Target, the copper chaperone PCu(A)C from Acidisphaera: MTVRPRFRQVRGRAARALFATGAAALIGTAALAAEPGLTVTDGWLRVIIAGRPAAGYFTVRNDGATPRVLNGARSPACGSLMLHRSTEAGGQERMEMVATATVPAHGTLRFTPGDYHLMCMQPTAAVRPGAKVPVTLTFADGGTVSGNFMVRGAKGQ

Starting binder, a nanobody: DVQLVESGGGLVQAGGSLRLSCAASGFTSSNSDDYWGRQAPGKGREWVSGISQSGSLTAYASSVKGRFTISRDNAKNTLYLQMNNLKPEDTALYYCVKLTQEYLNRGRDPIFYLYWGQGTQVTVSS

The two are predicted to dock like this:
Amino acid sequence: MTVRPRFRQVRGRAARALFATGAAALIGTAALAAEPGLTVTDGWLRVIIAGRPAAGYFTVRNDGATPRVLNGARSPACGSLMLHRSTEAGGQERMEMVATATVPAHGTLRFTPGDYHLMCMQPTAAVRPGAKVPVTLTFADGGTVSGNFMVRGAKGQ
Amino acid sequence: DVQLVESGGGLVQAGGSLRLSCAASGFTSSNSDDYWGRQAPGKGREWVSGISQSGSLTAYASSVKGRFTISRDNAKNTLYLQMNNLKPEDTALYYCVKLTQEYLNRGRDPIFYLYWGQGTQVTVSS
Repeated sequence: MTVRPRFRQVRGRAARALFATGAAALIGTAALAAEPGLTVTDGWLRVIIAGRPAAGYFTVRNDGATPRVLNGARSPACGSLMLHRSTEAGGQERMEMVATATVPAHGTLRFTPGDYHLMCMQPTAAVRPGAKVPVTLTFADGGTVSGNFMVRGAKGQ
Repeated sequence: DVQLVESGGGLVQAGGSLRLSCAASGFTSSNSDDYWGRQAPGKGREWVSGISQSGSLTAYASSVKGRFTISRDNAKNTLYLQMNNLKPEDTALYYCVKLTQEYLNRGRDPIFYLYWGQGTQVTVSS
């Protein structure tokens, strides 16, 4: 019985195994690309009058050891999506654009009626009560976190 | 009635400068954030810059940051856009935008209103 493989190539299988393993690992890592330590919950948009600006609200939690600075937002459902804050000064309510909002280390930041909110300018037809629209929050350090925001009407439906 | 009137557009060579103005009239409240938007031929509207009611905060689209400066004069009810180092890609109809709010019941969510001017044309030749 004289079965002798004249030449063996070990590199071929190792290279193929590396390609398959590397691709699976990269895909798995990318699927967990949610910003470490940041979670967005309870996202919603309020539409009082169709086609006019809609206010956006949410909670963001920072489980990390350093403060994170929210400096923007975007959605394909909004022509622009900007940070605002309502305040009361001298007995008068005011809304004003703000550049940033800080999420404390080991803490939360709430965007709620009468305080911080997003302003969805030029909403598309996708922004209608009962729909969900994607929103991405952006941070000064380059991190992002995304959530689906429920669109509600004037009565919270 | 409320009105927003833009002016200061025109034809300019690449690398040149223009200053746009937007005169506001007929508004019963000065409590607003103001913006510049633009629309290039065959494209959708894009925001360019925004400024808070007090003028203390400004924001810019990345495509214009460092070249454009937004300002406002509340005594004159006028919004400005200084555009420097203009590029052919800046060719568009530029319009001002006023975002206002109204509280119908004290302590309730406001109703938001968005007002637009008709725009002023900016054309940048190469």

The site lies on target strands rich in methionine (Met82, Met95, Met97, Met119 and Met121), which also carry His84, Arg46, Arg94 and Glu96. Target loops add Ile48, Arg52, Pro53 and Gln122. The starting nanobody meets this surface with all three CDR loops and framework Trp47. Numbering is sequential along each chain and follows no antibody scheme. All structures are computed, and each effect comes from comparing predicted interfaces rather than from measurement.

The first mutant combines F112Y and L114F in CDR3. Binder Phe112 rests against target Pro53, Met95 and Met119, and binder Leu114 against Pro53 and Met121. The predicted interaction loses strength against the running best, here the starting design. The mutant cannot be placed reliably on the target, so there are no contacts to explain the loss or assign it to either replacement.

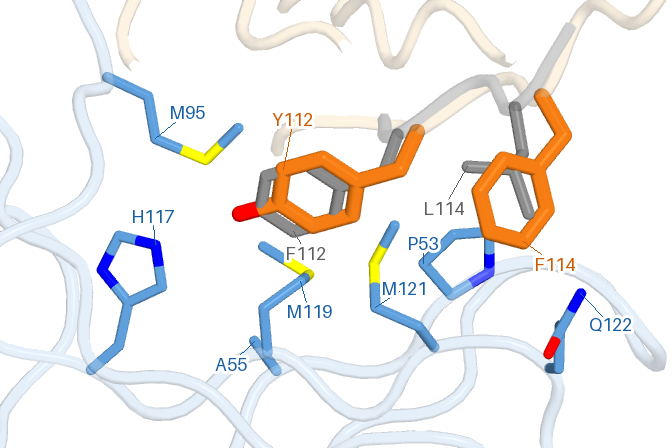
F112Y and L114F near target Pro53, Met95, Met119 and Met121, with old side chains in gray, new ones in orange and target residues in blue. Only one of the repeated predictions is pictured each time, with dashes for its possible hydrogen bonds; the text goes by what most predictions agree on, which may be fewer bonds.

The next mutant pairs D33N in CDR1 with L114D. Binder Asp33 hydrogen-bonds to target His84 and the Met97 backbone, while Leu114 covers target Pro53 and Met121. The pair leaves the nanobody a stronger predicted binder and becomes the running best. Asn33 bonds to the backbone of target Met95 and Met97, and Asp114 touches only Pro53. The amide may suit the exposed strand backbone, or the acid may suit the neighbourhood of target Arg52, but this mutant does not separate the two.

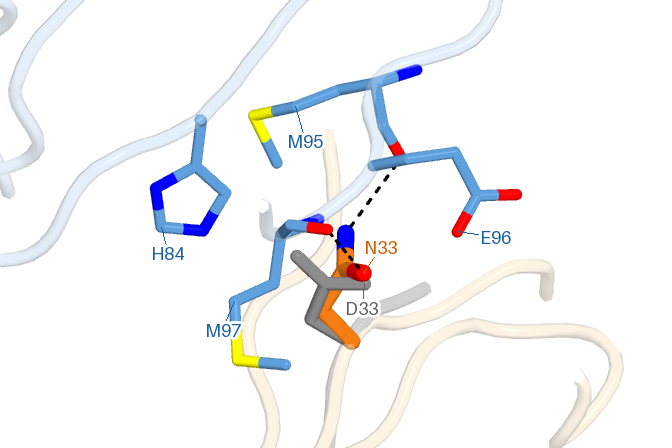
D33N with target His84, Met95, Glu96 and Met97.

N33I exchanges the amide that bonds to the backbone of target Met95 and Met97 for a branched hydrocarbon. Modelled recognition of the target is about unchanged, and Asn33 stays. Ile33 lies against target His84, Met95, Glu96 and Met97. Binder Asn31 picks up a bond to the Met95 backbone, and binder Asp114 forms a salt bridge with target Arg52, which may offset the lost hydrogen bonds.

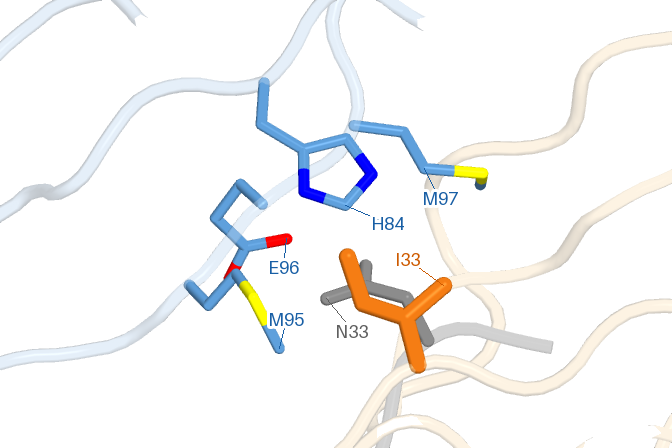
N33I beside target His84, Met95, Glu96 and Met97.

S54A removes the hydroxyl from a CDR2 serine that has no consistent contact with the target. The predicted binding outlook is neutral, and the running best stands. Ala54 finds no lasting partner either, which probably explains the tolerance. Elsewhere, binder Asp114 gains a hydrogen bond to the backbone of target Gln122.

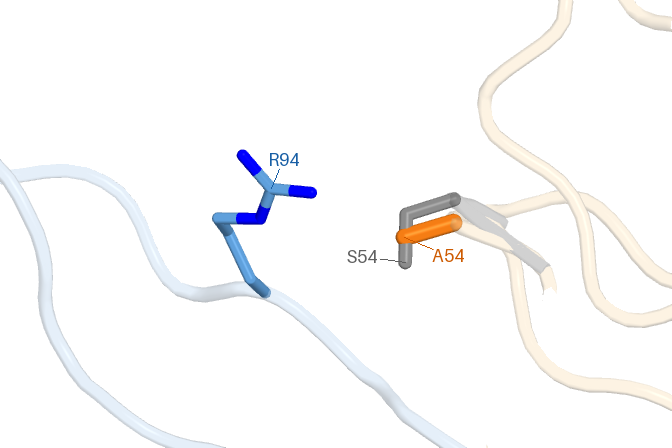
S54A shown with target Arg94.

D114W puts a large aromatic ring in place of the CDR3 aspartate that touches target Pro53. The computed interaction loses strength against the running best. Trp114 reaches target Pro53, Met121 and Gln122, but binder Asn33, Asp109 and Trp116 lose their packing against target Glu96, Arg46 and Gln122, respectively. The ring may win its local contacts at the expense of the wider fit.

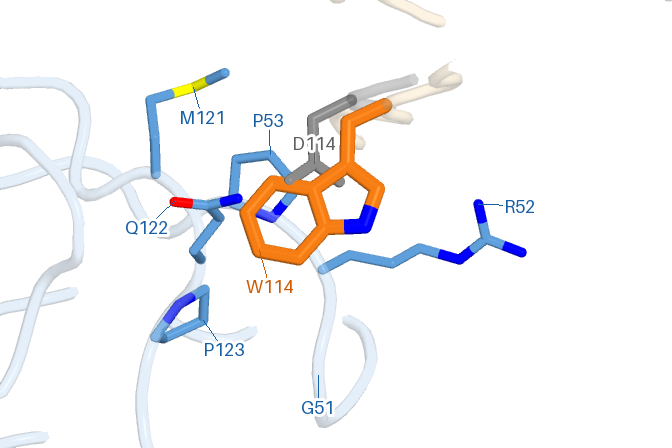
D114W among target Arg52, Pro53, Met121 and Gln122.

N33D and L57I together restore the original CDR1 aspartate and alter a CDR2 leucine. In the running best, Asn33 bonds to the backbone of target Met95 and Met97, and Leu57 leans on target Val98. The pair leaves an about equally good predicted binder and is not carried forward. Asp33 regains its bond to target His84, and Ile57 touches Met97 and Val98. This hints that the earlier gain owes more to Asp114 than to Asn33, although L57I could be masking a cost.

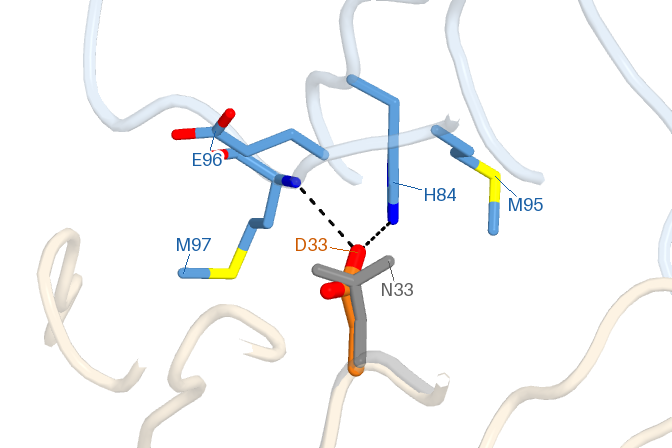
N33D with target His84, Met95, Glu96 and Met97.

D114M places a flexible, nonpolar side chain where the binder's aspartate meets target Pro53. Predicted recognition of the target is poorer, and Asp114 is kept. Met114 touches Pro53 and Met121, and the nanobody shifts on the site. Binder Gln53 and Tyr103 gain hydrogen bonds to target Arg94 and Ser86, while binder Ile111 leaves target Ile49. These mixed changes give no clear cause, though, as with tryptophan, added nonpolar contact at this position does not appear to help.

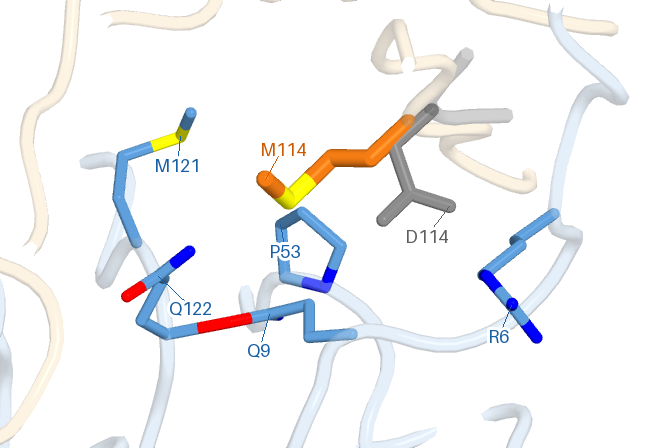
D114M, with the old binder laid onto the new pose, near target Pro53, Met121 and Gln122.

Another mutant combines G107Y with D114M, both in CDR3. Gly107 only grazes target Glu93, and Asp114 sits against target Pro53. The computed binding outlook is negative, and neither replacement is kept. Tyr107 reaches target Lys155, and Met114 contacts Pro53, Met121 and Gln122. Despite a new salt bridge from binder Arg108 to target Glu93, binder Leu99, Asp109 and Trp116 all lose packing. Since D114M is unfavorable alone, the loss need not involve the tyrosine.

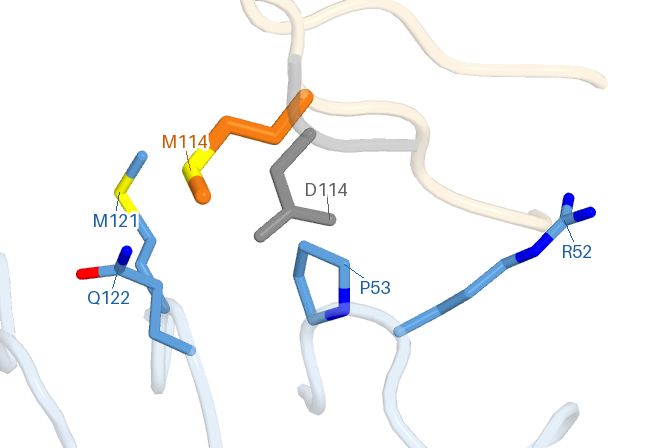
D114M with target Arg52, Pro53, Met121 and Gln122.

S54G strips the side chain from binder Ser54, which has no stable target partner, and allows the CDR2 backbone more freedom. The modelled interaction keeps about the strength of the running best, which is retained. Gly54 also makes no sustained contact, and binder Asp114 again bonds to the backbone of target Gln122. Taken with the alanine result, this suggests that the serine hydroxyl contributes little.

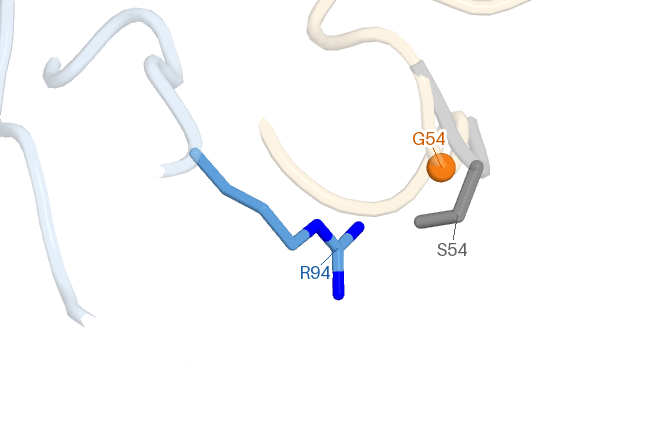
S54G shown with target Arg94.

L57S replaces the CDR2 leucine resting on target Val98 with a small polar residue. It leaves the nanobody a far stronger predicted binder and gives the new running best. Ser57 hydrogen-bonds to target Glu96, which neither a leucine nor an isoleucine side chain can do, and this is a plausible source of the gain. Other contacts adjust too: binder Asp114 engages target Met121 and the Gln122 backbone, while binder Asn33 gives up its bond to the backbone of target Met97.

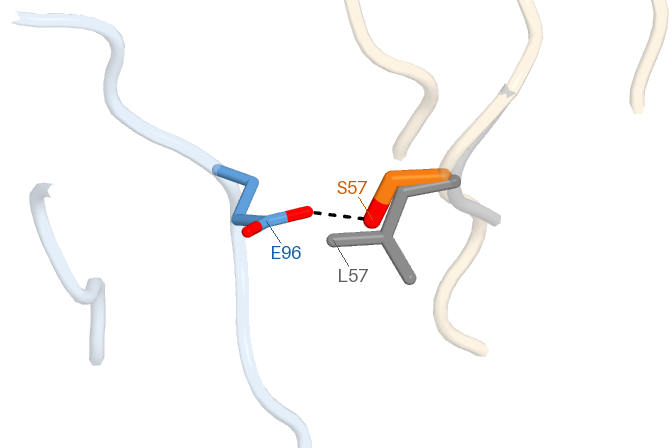
L57S and target Glu96, with the old binder laid onto the new pose.

Y35I and L99A shrink side chains in CDR1 and CDR3. Binder Tyr35 hydrogen-bonds to target His84 and lies against Met82, Met97 and Met121, while binder Leu99 sits among target Pro53, Met95, Met119 and Met121. Computed recognition of the target is far poorer, and the pair is dropped. Ile35 keeps only Met82 and Met121, and Ala99 only Met121. The methionine surface is probably left poorly covered and His84 without its partner, though the share of each replacement is unknown.

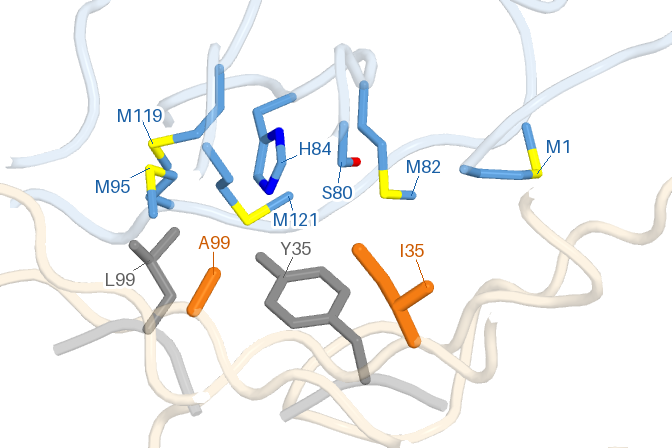
Y35I and L99A with target Met82, His84, Met95, Met119 and Met121.

Y35W enlarges the binder residue bonded to target His84, and the accompanying Y113K replaces a CDR3 tyrosine lying against target Arg52. The predicted binding outlook is strongly negative, so both tyrosines stay. Trp35 touches target Met82 and Met121 but loses His84 and Met97, and Lys113 brings a positive charge close to that of target Arg52. The lost contacts, the charge repulsion or both could be responsible.

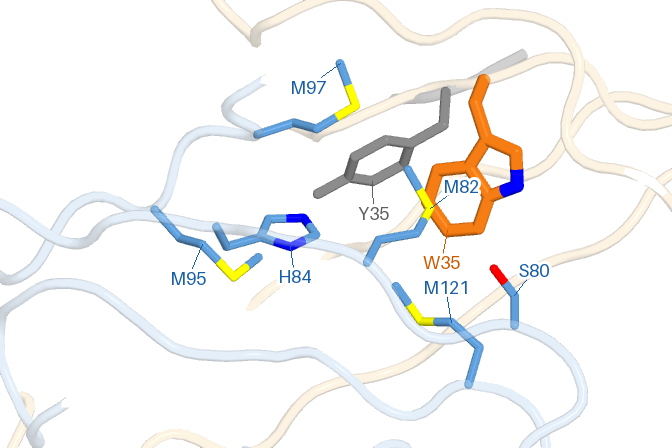
Y35W among target Met82, His84, Met97 and Met121.

Y35F and D109E remove the hydroxyl from the tyrosine bonded to target His84 and lengthen the CDR3 acid paired with target Arg46. The modelled interaction loses a great deal of strength against the running best, which stands. Phe35 keeps the tyrosine's packing partners but lacks its hydrogen bond, whereas Glu109 preserves the salt bridge. The missing hydroxyl is therefore the likelier cause, consistent with the isoleucine and tryptophan mutants, although none of them changes position 35 alone.

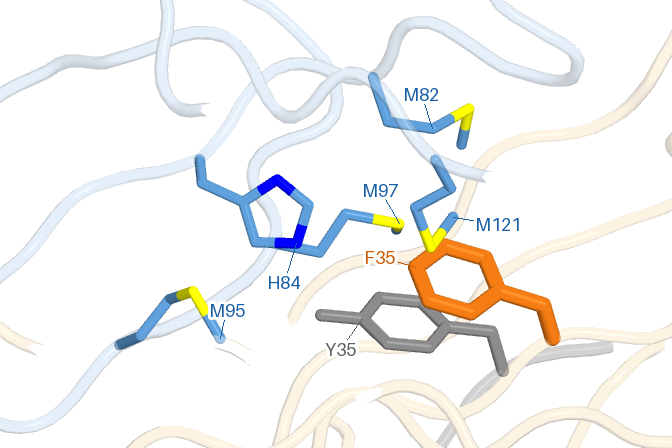
Y35F among target Met82, His84, Met97 and Met121.

S52R and Q53R introduce adjacent arginines into CDR2. In the running best, binder Ser52 has no persistent target contact and Gln53 only brushes target Arg94. The pair leaves a stronger predicted binder and is carried forward. Binder Arg52 lies along target Arg94 and Glu96 and hydrogen-bonds to the Met95 backbone, while binder Arg53 has no regular partner. The new contacts may outweigh the repulsion from Arg94, perhaps helped by the negative charge of Glu96, but neither replacement is tested separately.

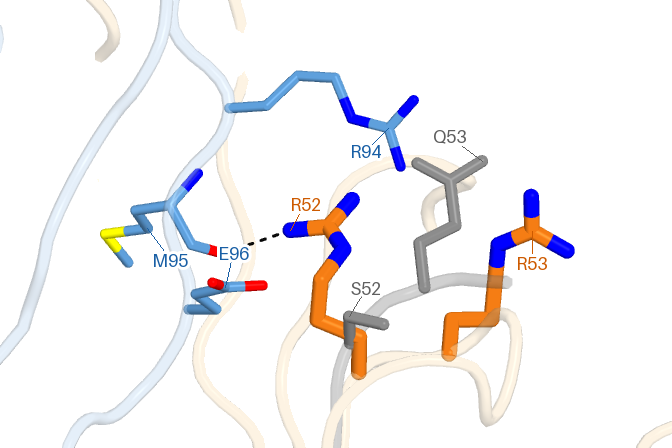
S52R and Q53R with target Arg94, Met95 and Glu96.

L99F sets an aromatic ring where the CDR3 leucine contacts target Pro53, Met95, Met119 and Met121. Predicted recognition of the target is far poorer, and Leu99 stays. Phe99 touches the same residues, but binder Tyr35 and Ala59 lose packing against target His84 and Met97, respectively. Binder Arg52 trades its bond to the target Met95 backbone for a salt bridge with Glu96. The bulkier, rigid ring probably disturbs the surrounding fit, and the alanine mutant is also consistent with a space suited to leucine.

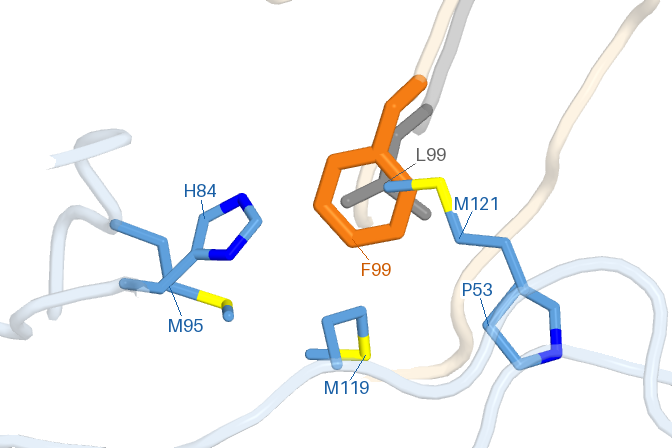
L99F with target Pro53, His84, Met95, Met119 and Met121.

The best design overall carries D33N, S52R, Q53R, L57S and L114D. It is predicted to bind far better than the starting nanobody, and its interface is modelled with confidence.

Final sequence: DVQLVESGGGLVQAGGSLRLSCAASGFTSSNSNDYWGRQAPGKGREWVSGIRRSGSSTAYASSVKGRFTISRDNAKNTLYLQMNNLKPEDTALYYCVKLTQEYLNRGRDPIFYDYWGQGTQVTVSS

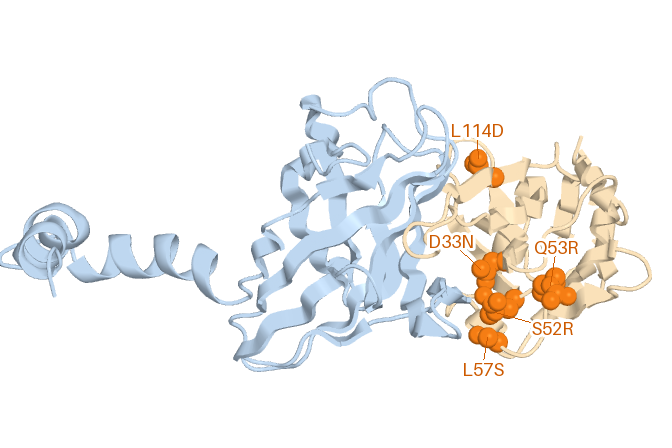
The whole final complex, with the target in pale blue, the binder in pale orange and side chains that differ from the start as orange spheres.

The predictions favor a binder that covers the target's methionines with closely fitting nonpolar side chains and meets the surrounding residues with polar ones. Binder Tyr35, Trp47, Leu99 and Phe112 form that core. Position 35 appears to need a ring with a hydroxyl for target His84, and position 99 a medium-sized aliphatic side chain. Around the core, the models favor a small hydrogen-bond donor at binder position 57 for target Glu96, aspartate at 114, and the arginine pair at 52 and 53. Binder Asp109 and Tyr113 remain opposite target Arg46 and Arg52, while position 33 tolerates varied chemistry and position 54 accepts other small residues. The predictions argue against large nonpolar residues at 114 and an aromatic ring at 99. With less certainty, because the evidence comes from paired replacements, they also argue against replacing Tyr35, shrinking Leu99 or placing a positive charge beside target Arg52.